# Designing a helical minibinder against a VLRF1 release factor domain

The binder covered a surface formed by several strands, a proline-containing loop and a helix rich in charged side chains. This surface belongs to an Actinobacteria/chloroflexi VLRF1 release factor domain-containing protein from Propionibacteriaceae. None of the binders was made or assayed, so all structures and binding effects are computed predictions.

Target sequence: MAAESRKISIERSRLLRWLQNFAVRHGEPSATLHDQQLALAAPDGAEAMITVPFPPLSESTGSLQQRLVDHVLLDRRVGVILVRRGGFGVGLFDGDRLLGHKTGTGYVQGKTKAGGWSQQRYARRRDNQARQLYQKASAAVSELLLPAVDDLAAVVGGGDRAGVLAALEPAELTPIKELLQPRLLPVPDPRLRVLEEFADQFLGVEIELNELA

Starting binder, 63 residues: MSEEKKEALKAFLIYYGYYKRYVKKFEKALKSGKLSKEEIKEYIEDIKDMQEILKEEAKEVLS

Structure prediction before any mutation:
């Protein structure tokens, strides 16, 4: 019944209670680990598939469920790069704590413009504004993330894919780009509050559920 | 539903969860009485932008 499955994200601090409630509601599940996915199968037919963030799953004693709880609660150094039309945000996190940040505003005009500029002049101004924004983001990555690169467990990107990749294009940033997670996350224009709250997304525990769960 | 639409629905539901948590944080901050007028405007602008993200995710599901 894959067509009727659903996916949720919960705060990592809630995972232990979530697992306990699942077992109370559906019966003690069997657990298997395959391709960094923890699969729970309950006696009543309820199923949960939990994605292991920051794979591989850490070695620990106890059940797979307890290992996963310990794993998601481990604070890791994570680099963040967010690029939108309205600006960029670059952050260095330890767990959910923002250790350092750089944000900047920018304006990349949309295809529809106000005023009477010719199409050619409008396109050139738009391209220049975008290039300036990406250069600022690249500089922020170089200043904030590159010195810490050996300590980073991952780099998480968000916003406009083209902008994020453009900001990481300089050759000196290859070590950062190699840590970039393939899935980019949607975000609002990244003012400081948006950057601070972004940890809720990349630390979230994604759980896929069948219709019985 | 196609596999692409199933993945889009999952993405929509994930972001809807983040949206709800963000709105809840705004409500809690409002109750504290510590938000400036500018901070209230920023939260509202963020919420509007998040609603546009949800609309874009929904278009993938409905296409």
């Amino acid at each position: 019944m894959a067509a009727e499955s659903r996916k949720i994200s919960i705060e990592r601090s809630r995972l232990l209670r979530w697992l306990q409630n699942f077992a109370v509601r559906h019966g003690e599940p069997s657990a298997t680990l395959h391709d960094q996915q923890l699969a729970l199968a309950a006696p009543d037919g309820a199923e949960a598939m939990i994605t292991v963030p920051f794979p591989p799953l850490s070695e620990s004693t106890g059940s797979l469920q307890q290992r996963l709880v310990d794993h998601v609660l481990l604070d890791r150094r994570v680099g963040v790069i967010l690029v939108r039309r309205g600006g960029f945000g670059v952050g260095l996190f330890d767990g959910d704590r923002l250790l350092g940040h750089k944000t900047g505003t920018g304006y990349v005009q949309g295809k529809t413009k106000a005023g009477g500029w010719s199409q050619q002049r409008y396109a050139r101004r738009r391209d220049n504004q975008a290039r300036q924004l990406y250069q600022k983001a690249s500089a922020a990555v170089s200043e904030l993330l590159l010195p810490a690169v050996d300590d980073l467990a991952a780099v998480v990107g968000g916003g406009d894919r083209a902008g994020v990749l453009a900001a990481l294009e300089p050759a000196e940033l290859t070590p950062i780009k190699e840590l970039l997670q393939p899935r980019l996350l949607p975000v609002p224009d990244p003012r400081l509050r948006v950057l601070e709250e972004f940890a809720d997304q990349f630390l979230g525990v994604e759980i896929e559920l069948n219709e019985l769960a | 539903m196609s596999e692409e639409k199933k993945e889009a629905l999952k993405a929509f539901l994930i972001y809807y969860g983040y949206y709800k948590r963000y709105v809840k944080k705004f409500e809690k901050a409002l109750k504290s009485g510590k938000l400036s007028k500018e901070e209230i405007k920023e939260y509202i602008e963020d919420i509007k932008d998040m609603q546009e993200i949800l609309k874009e995710e929904a278009k993938e599901v409905l296409s």

The binder's first helix ran along target residues Lys7 to Ser9 and reached Glu197, Asp200 and Gln201 on the target helix. Its second helix faced the target loop from Pro186 to Arg191 and the nearby Arg193. Each candidate was built on the current lead, initially the starting binder, and compared with it.

## The strand edge and the proline loop

With Y18T+D46I, predicted binding was improved. On the binder's first helix, Tyr18 had hydrogen-bonded to target Ser9 and the Gln201 backbone and rested against Asp200, whereas the smaller threonine touched only Gln201. On the second helix, Asp46 had formed a salt bridge with target Arg191, while isoleucine packed against Arg191, Arg193 and Val194. Arginine has a hydrocarbon stem that can support such packing, although the gain could not be assigned to either mutation. This candidate became the current lead.

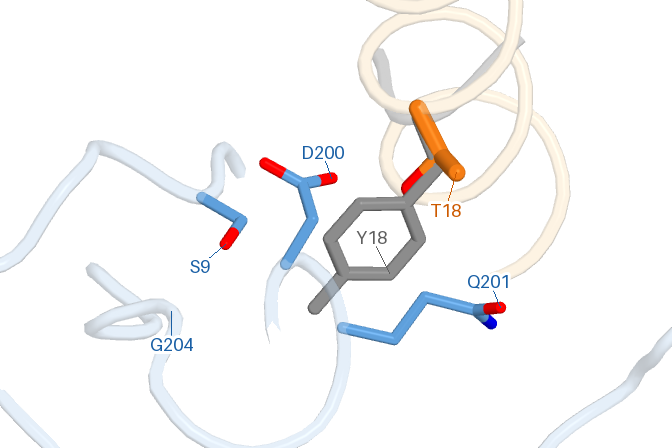
Y18T beside target Ser9, Asp200 and Gln201, with the old side chain gray, the new one orange and target residues blue. The close-ups each come from a single predicted structure, whose polar contacts are dashed; some don't hold up in repeat predictions, and the text doesn't count them.

K10G+E57M was expected to be a stronger binder than that lead. Binder Lys10 had touched target Lys7 and paired with Glu208; glycine gave up the salt bridge and only grazed Lys7. Late in the second helix, methionine packed on target Pro186, which Glu57 had scarcely reached, and binder Ile46 also gained contact with Pro188. A flexible nonpolar side chain suits a proline ring and may explain the gain. Both mutations were carried forward in the new lead.

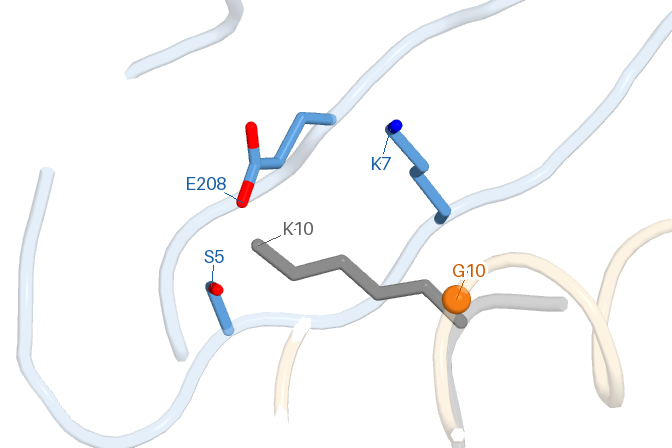
K10G near target Ser5, Lys7 and Glu208.

E42F+D49W was predicted to be severely damaging. In the lead's second helix, Glu42 formed salt bridges with target Arg191 and Arg193, while Asp49 paired with Arg84 and hydrogen-bonded to the Asp189 backbone. The candidate had no reliable bound structure. Replacing these acids with bulky rings probably sacrificed charge complementarity.

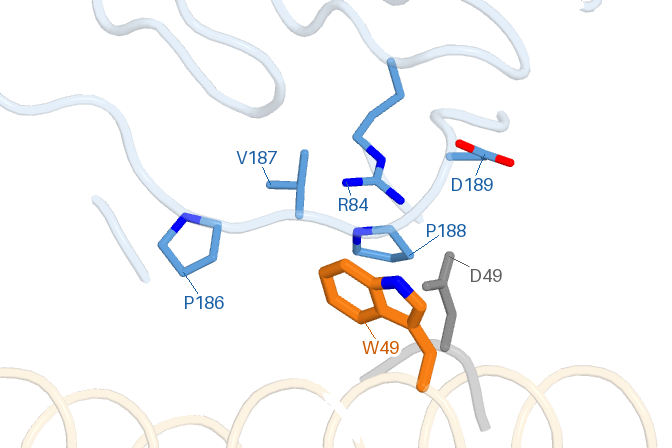
D49W beside target Arg84 and the loop from Pro186 to Asp189.

## The charged helix and its flanks

Predicted binding was also sharply reduced by K25E+E45R. Binder Lys25 had formed a salt bridge with target Glu197, but glutamate made no lasting contact. Binder Glu45 had paired with target Arg191; arginine reached the Asp189 backbone but brought positive charge close to Arg191. Both reversals turned an attraction into a potential repulsion, so either could have contributed.

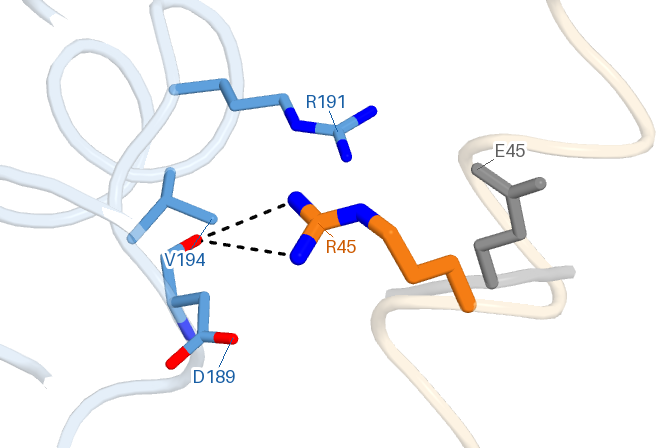
E45R near target Asp189, Arg191 and Val194.

L13F+Y22L, both in the first helix, left predicted binding essentially unchanged, and the lead was retained. Binder Leu13 had rested on target Arg6, whereas phenylalanine merely brushed Lys7. Leu22 packed against target Glu197 as tyrosine had, suggesting that this contact did not require an aromatic ring.

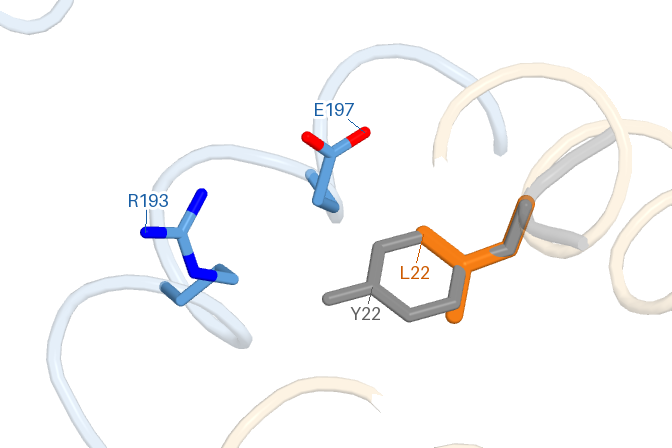
Y22L beside target Arg193 and Glu197.

The candidate carrying I46Y+D49Y was expected to be a weaker binder. Its Tyr46 still touched target Arg193 and Val194 but traded Pro188 and Arg191 for Glu197. Its Tyr49 hydrogen-bonded to target Arg191 and gave up the salt bridge with Arg84, which binder Glu56 took over. Large rings may have fitted less well beside the loop, despite making contacts of their own.

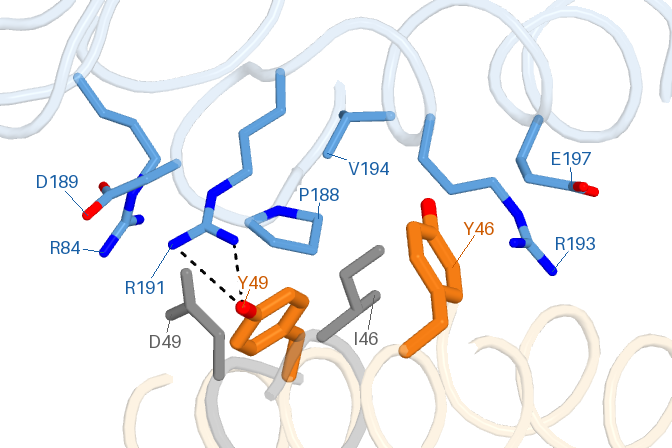
I46Y+D49Y among target Arg84, Pro188, Arg191, Arg193, Val194 and Glu197.

For T18P+E42D, predicted binding was greatly reduced. The binder shifted: position 18 left target Gln201 and only skimmed Tyr107, while Asp42 met target Thr105 and Lys136 instead of the arginines held by glutamate. Proline lacks the backbone hydrogen that a helix needs, and aspartate has less reach than glutamate. Either change might have unsettled the original placement.

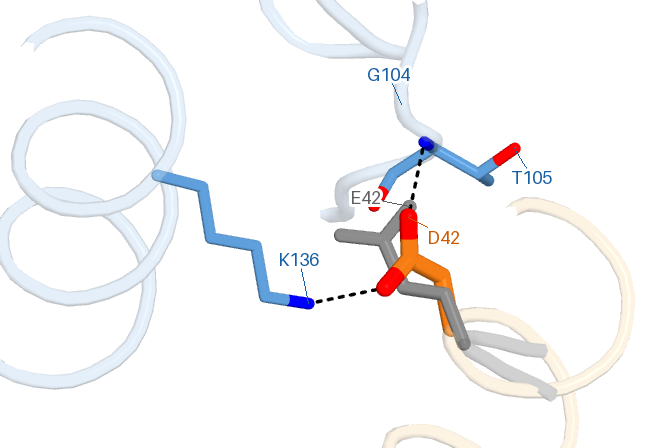
E42D near target Gly104, Thr105 and Lys136, with the old binder overlaid on the new pose.

L13K+Y43A was predicted to be tolerated, but did not displace the lead. Binder Lys13 exchanged leucine's packing on target Arg6 for a hydrogen bond to the Ser5 backbone. Alanine removed the packing and hydrogen bond between binder Tyr43 and target Arg193, and binder Glu39 and Glu42 lost their salt bridges to that arginine too. These contacts with Arg193 therefore appeared dispensable here.

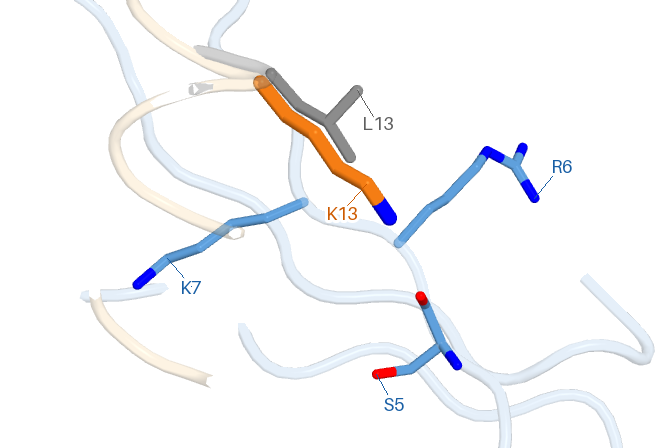
L13K beside target Ser5, Arg6 and Lys7.

## Binder position 46 and the surrounding contacts

G10K+I46R was expected to be a much weaker binder. It adopted a different pose, with the restored Lys10 against target Pro186, away from its original partners. Binder Arg46 paired with target Glu197 but lay close to the like-charged Arg193, replacing isoleucine's broad packing. A long cation between target arginines was a plausible cause of the rearrangement.

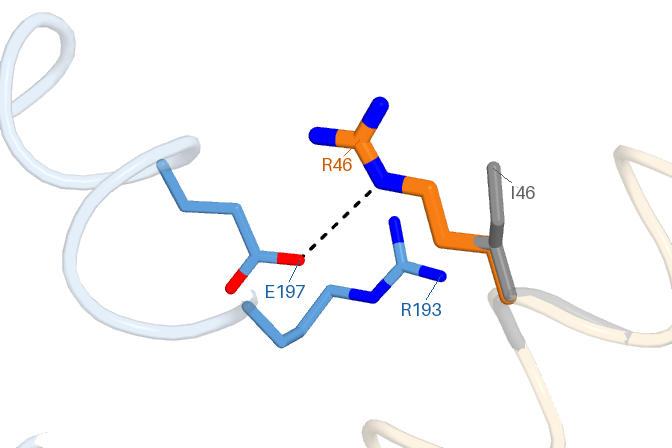
I46R near target Arg193 and Glu197, with the old binder superimposed on the new pose.

T18F+I46T was predicted to be damaging. Binder Phe18 extended threonine's contact with target Gln201 to Ser9 and Asp200, much like the original tyrosine, but the salt bridge between binder Arg21 and Asp200 disappeared. Binder Thr46 hydrogen-bonded to target Arg191 without preserving isoleucine's packing. Either a ring at 18 or reduced packing at 46 could have been responsible.

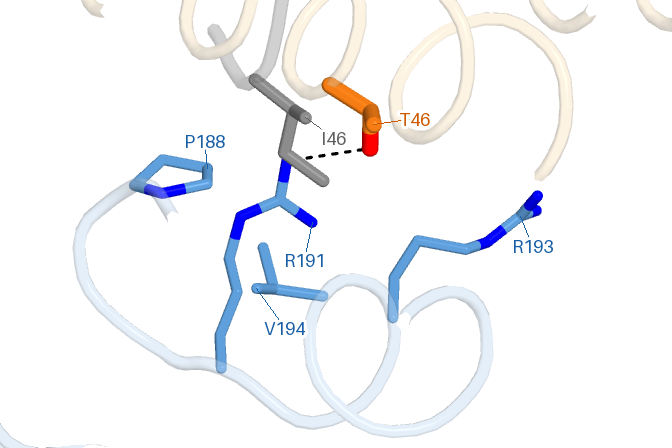
I46T beside target Pro188, Arg191, Arg193 and Val194.

With E42W+I46R, predicted binding fell steeply. No trustworthy pose emerged, so new contacts could not be assigned. The lead's Glu42 and Ile46 both met target Arg191 and Arg193, and removing an acid while adding a base probably made this face of the binder a poor electrostatic match.

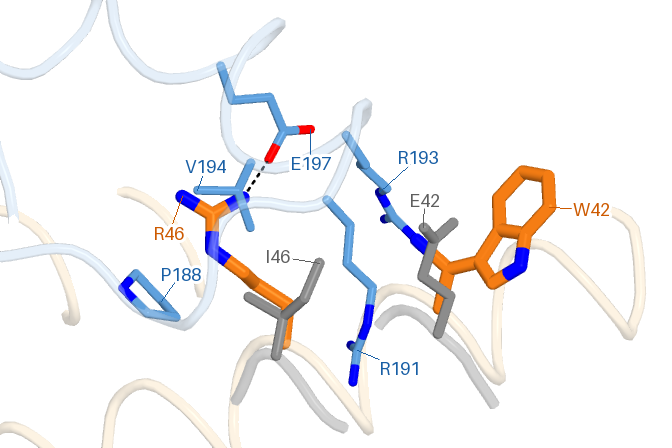
E42W+I46R near target Pro188, Arg191, Arg193, Val194 and Glu197.

I14S+E39D reduced predicted binding. Binder Ile14 had lain across target Lys7, Ile8, Ser9 and Glu206, while serine offered only a hydrogen bond to Glu206. In the second helix, Asp39 preserved glutamate's salt bridge with target Arg193. Lost nonpolar coverage of the strands was thus the likelier explanation, though it was not tested alone.

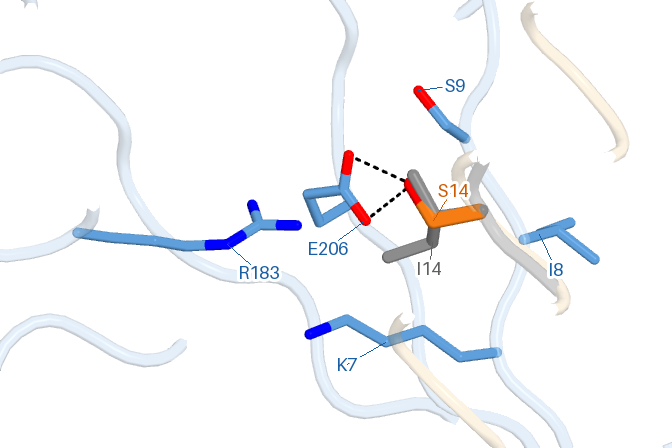
I14S against target Lys7, Ile8, Ser9 and Glu206.

E42W+E45K was likewise expected to be a weaker binder. Its Trp42 packed on target Arg191 but could not replace glutamate's salt bridges, and its Lys45 placed a like charge beside that arginine. With both glutamates gone, Arg191 had lost its acidic partners, which may account for the decline.

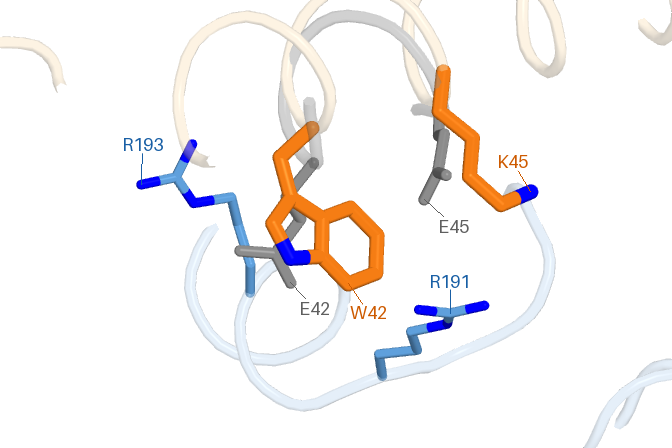
E42W+E45K facing target Arg191 and Arg193.

G10D+I46E was predicted to be highly damaging. Acids replaced the binder glycine near target Lys7 and the isoleucine against Pro188 and Val194, and no dependable complex was obtained. Nearby positive charges might have been expected to welcome them, and the contacts did not explain the loss.

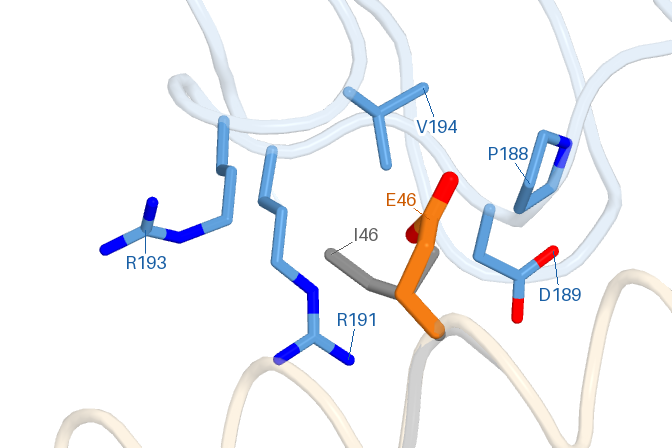
I46E near target Pro188, Asp189, Arg191, Arg193 and Val194, with the variant overlaid on the earlier design's pose.

With E45K+I46D, predicted binding was about unchanged, and the lead stayed in place. Binder Lys45 exchanged glutamate's salt bridge with target Arg191 for one with Asp189, although it remained near the arginine. Binder Asp46 gave up isoleucine's packing and paired with Arg191 instead. This apparent compensation suggested that isoleucine was not essential at 46 and that the effect of a charge at 45 depended on its neighbors.

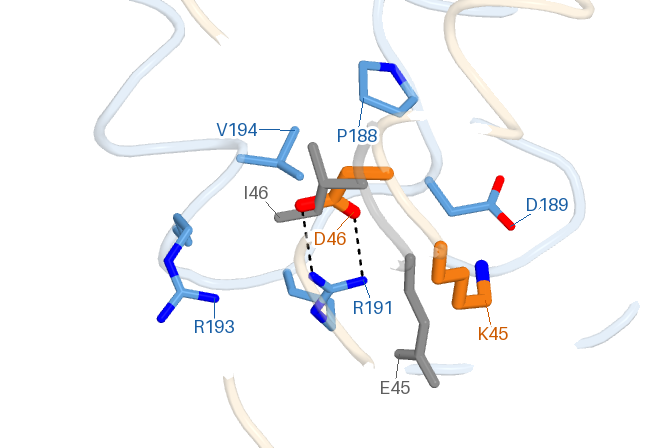
E45K+I46D beside target Pro188, Asp189, Arg191, Arg193 and Val194.

## The interface as a whole

The best design was the second candidate, carrying K10G+Y18T+D46I+E57M. Its interface was modelled with confidence, and it was expected to be a much stronger binder than the starting design.

Final binder: MSEEKKEALGAFLIYYGTYKRYVKKFEKALKSGKLSKEEIKEYIEIIKDMQEILKEMAKEVLS

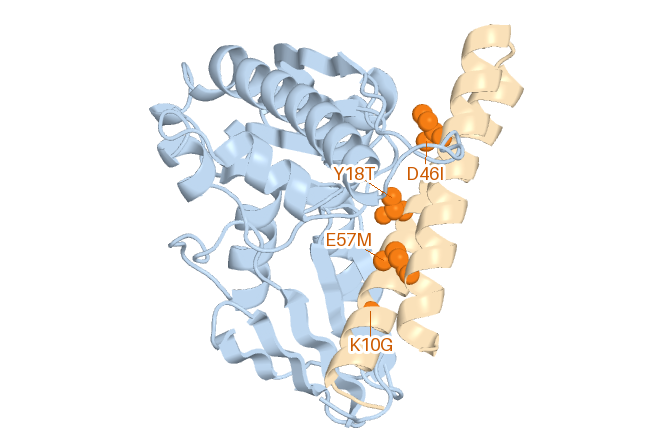
The final complex, with the target pale blue, the binder pale orange and side chains that differ from the start shown as orange spheres.

Because mutations came in pairs, the preferences of individual positions remained inferences. The predictions favored nonpolar binder side chains at 14, over the target strands, and at 46, against target Pro188, Val194 and the arginine stems. Binder Ile53 and Met57 extended this packing along the proline loop. Small residues at binder positions 10 and 18, glycine and threonine, accompanied the gains.

Around that packing, the predictions favored complementary charges: binder Glu42 and Glu45 toward target Arg191, Asp49 toward Arg84, Lys25 toward Glu197 and Arg21 toward Asp200. Every candidate that replaced binder Glu42 was predicted to bind less well. Binder positions 13, 22 and 43 appeared more permissive, and Lys45 with Asp46 offered a comparable alternative at the loop.

The predictions argued against arginine or glutamate at binder position 46, aromatic rings at 42 or 49, proline at 18, serine at 14, and charge reversals that left target Arg191 or Glu197 without an oppositely charged partner.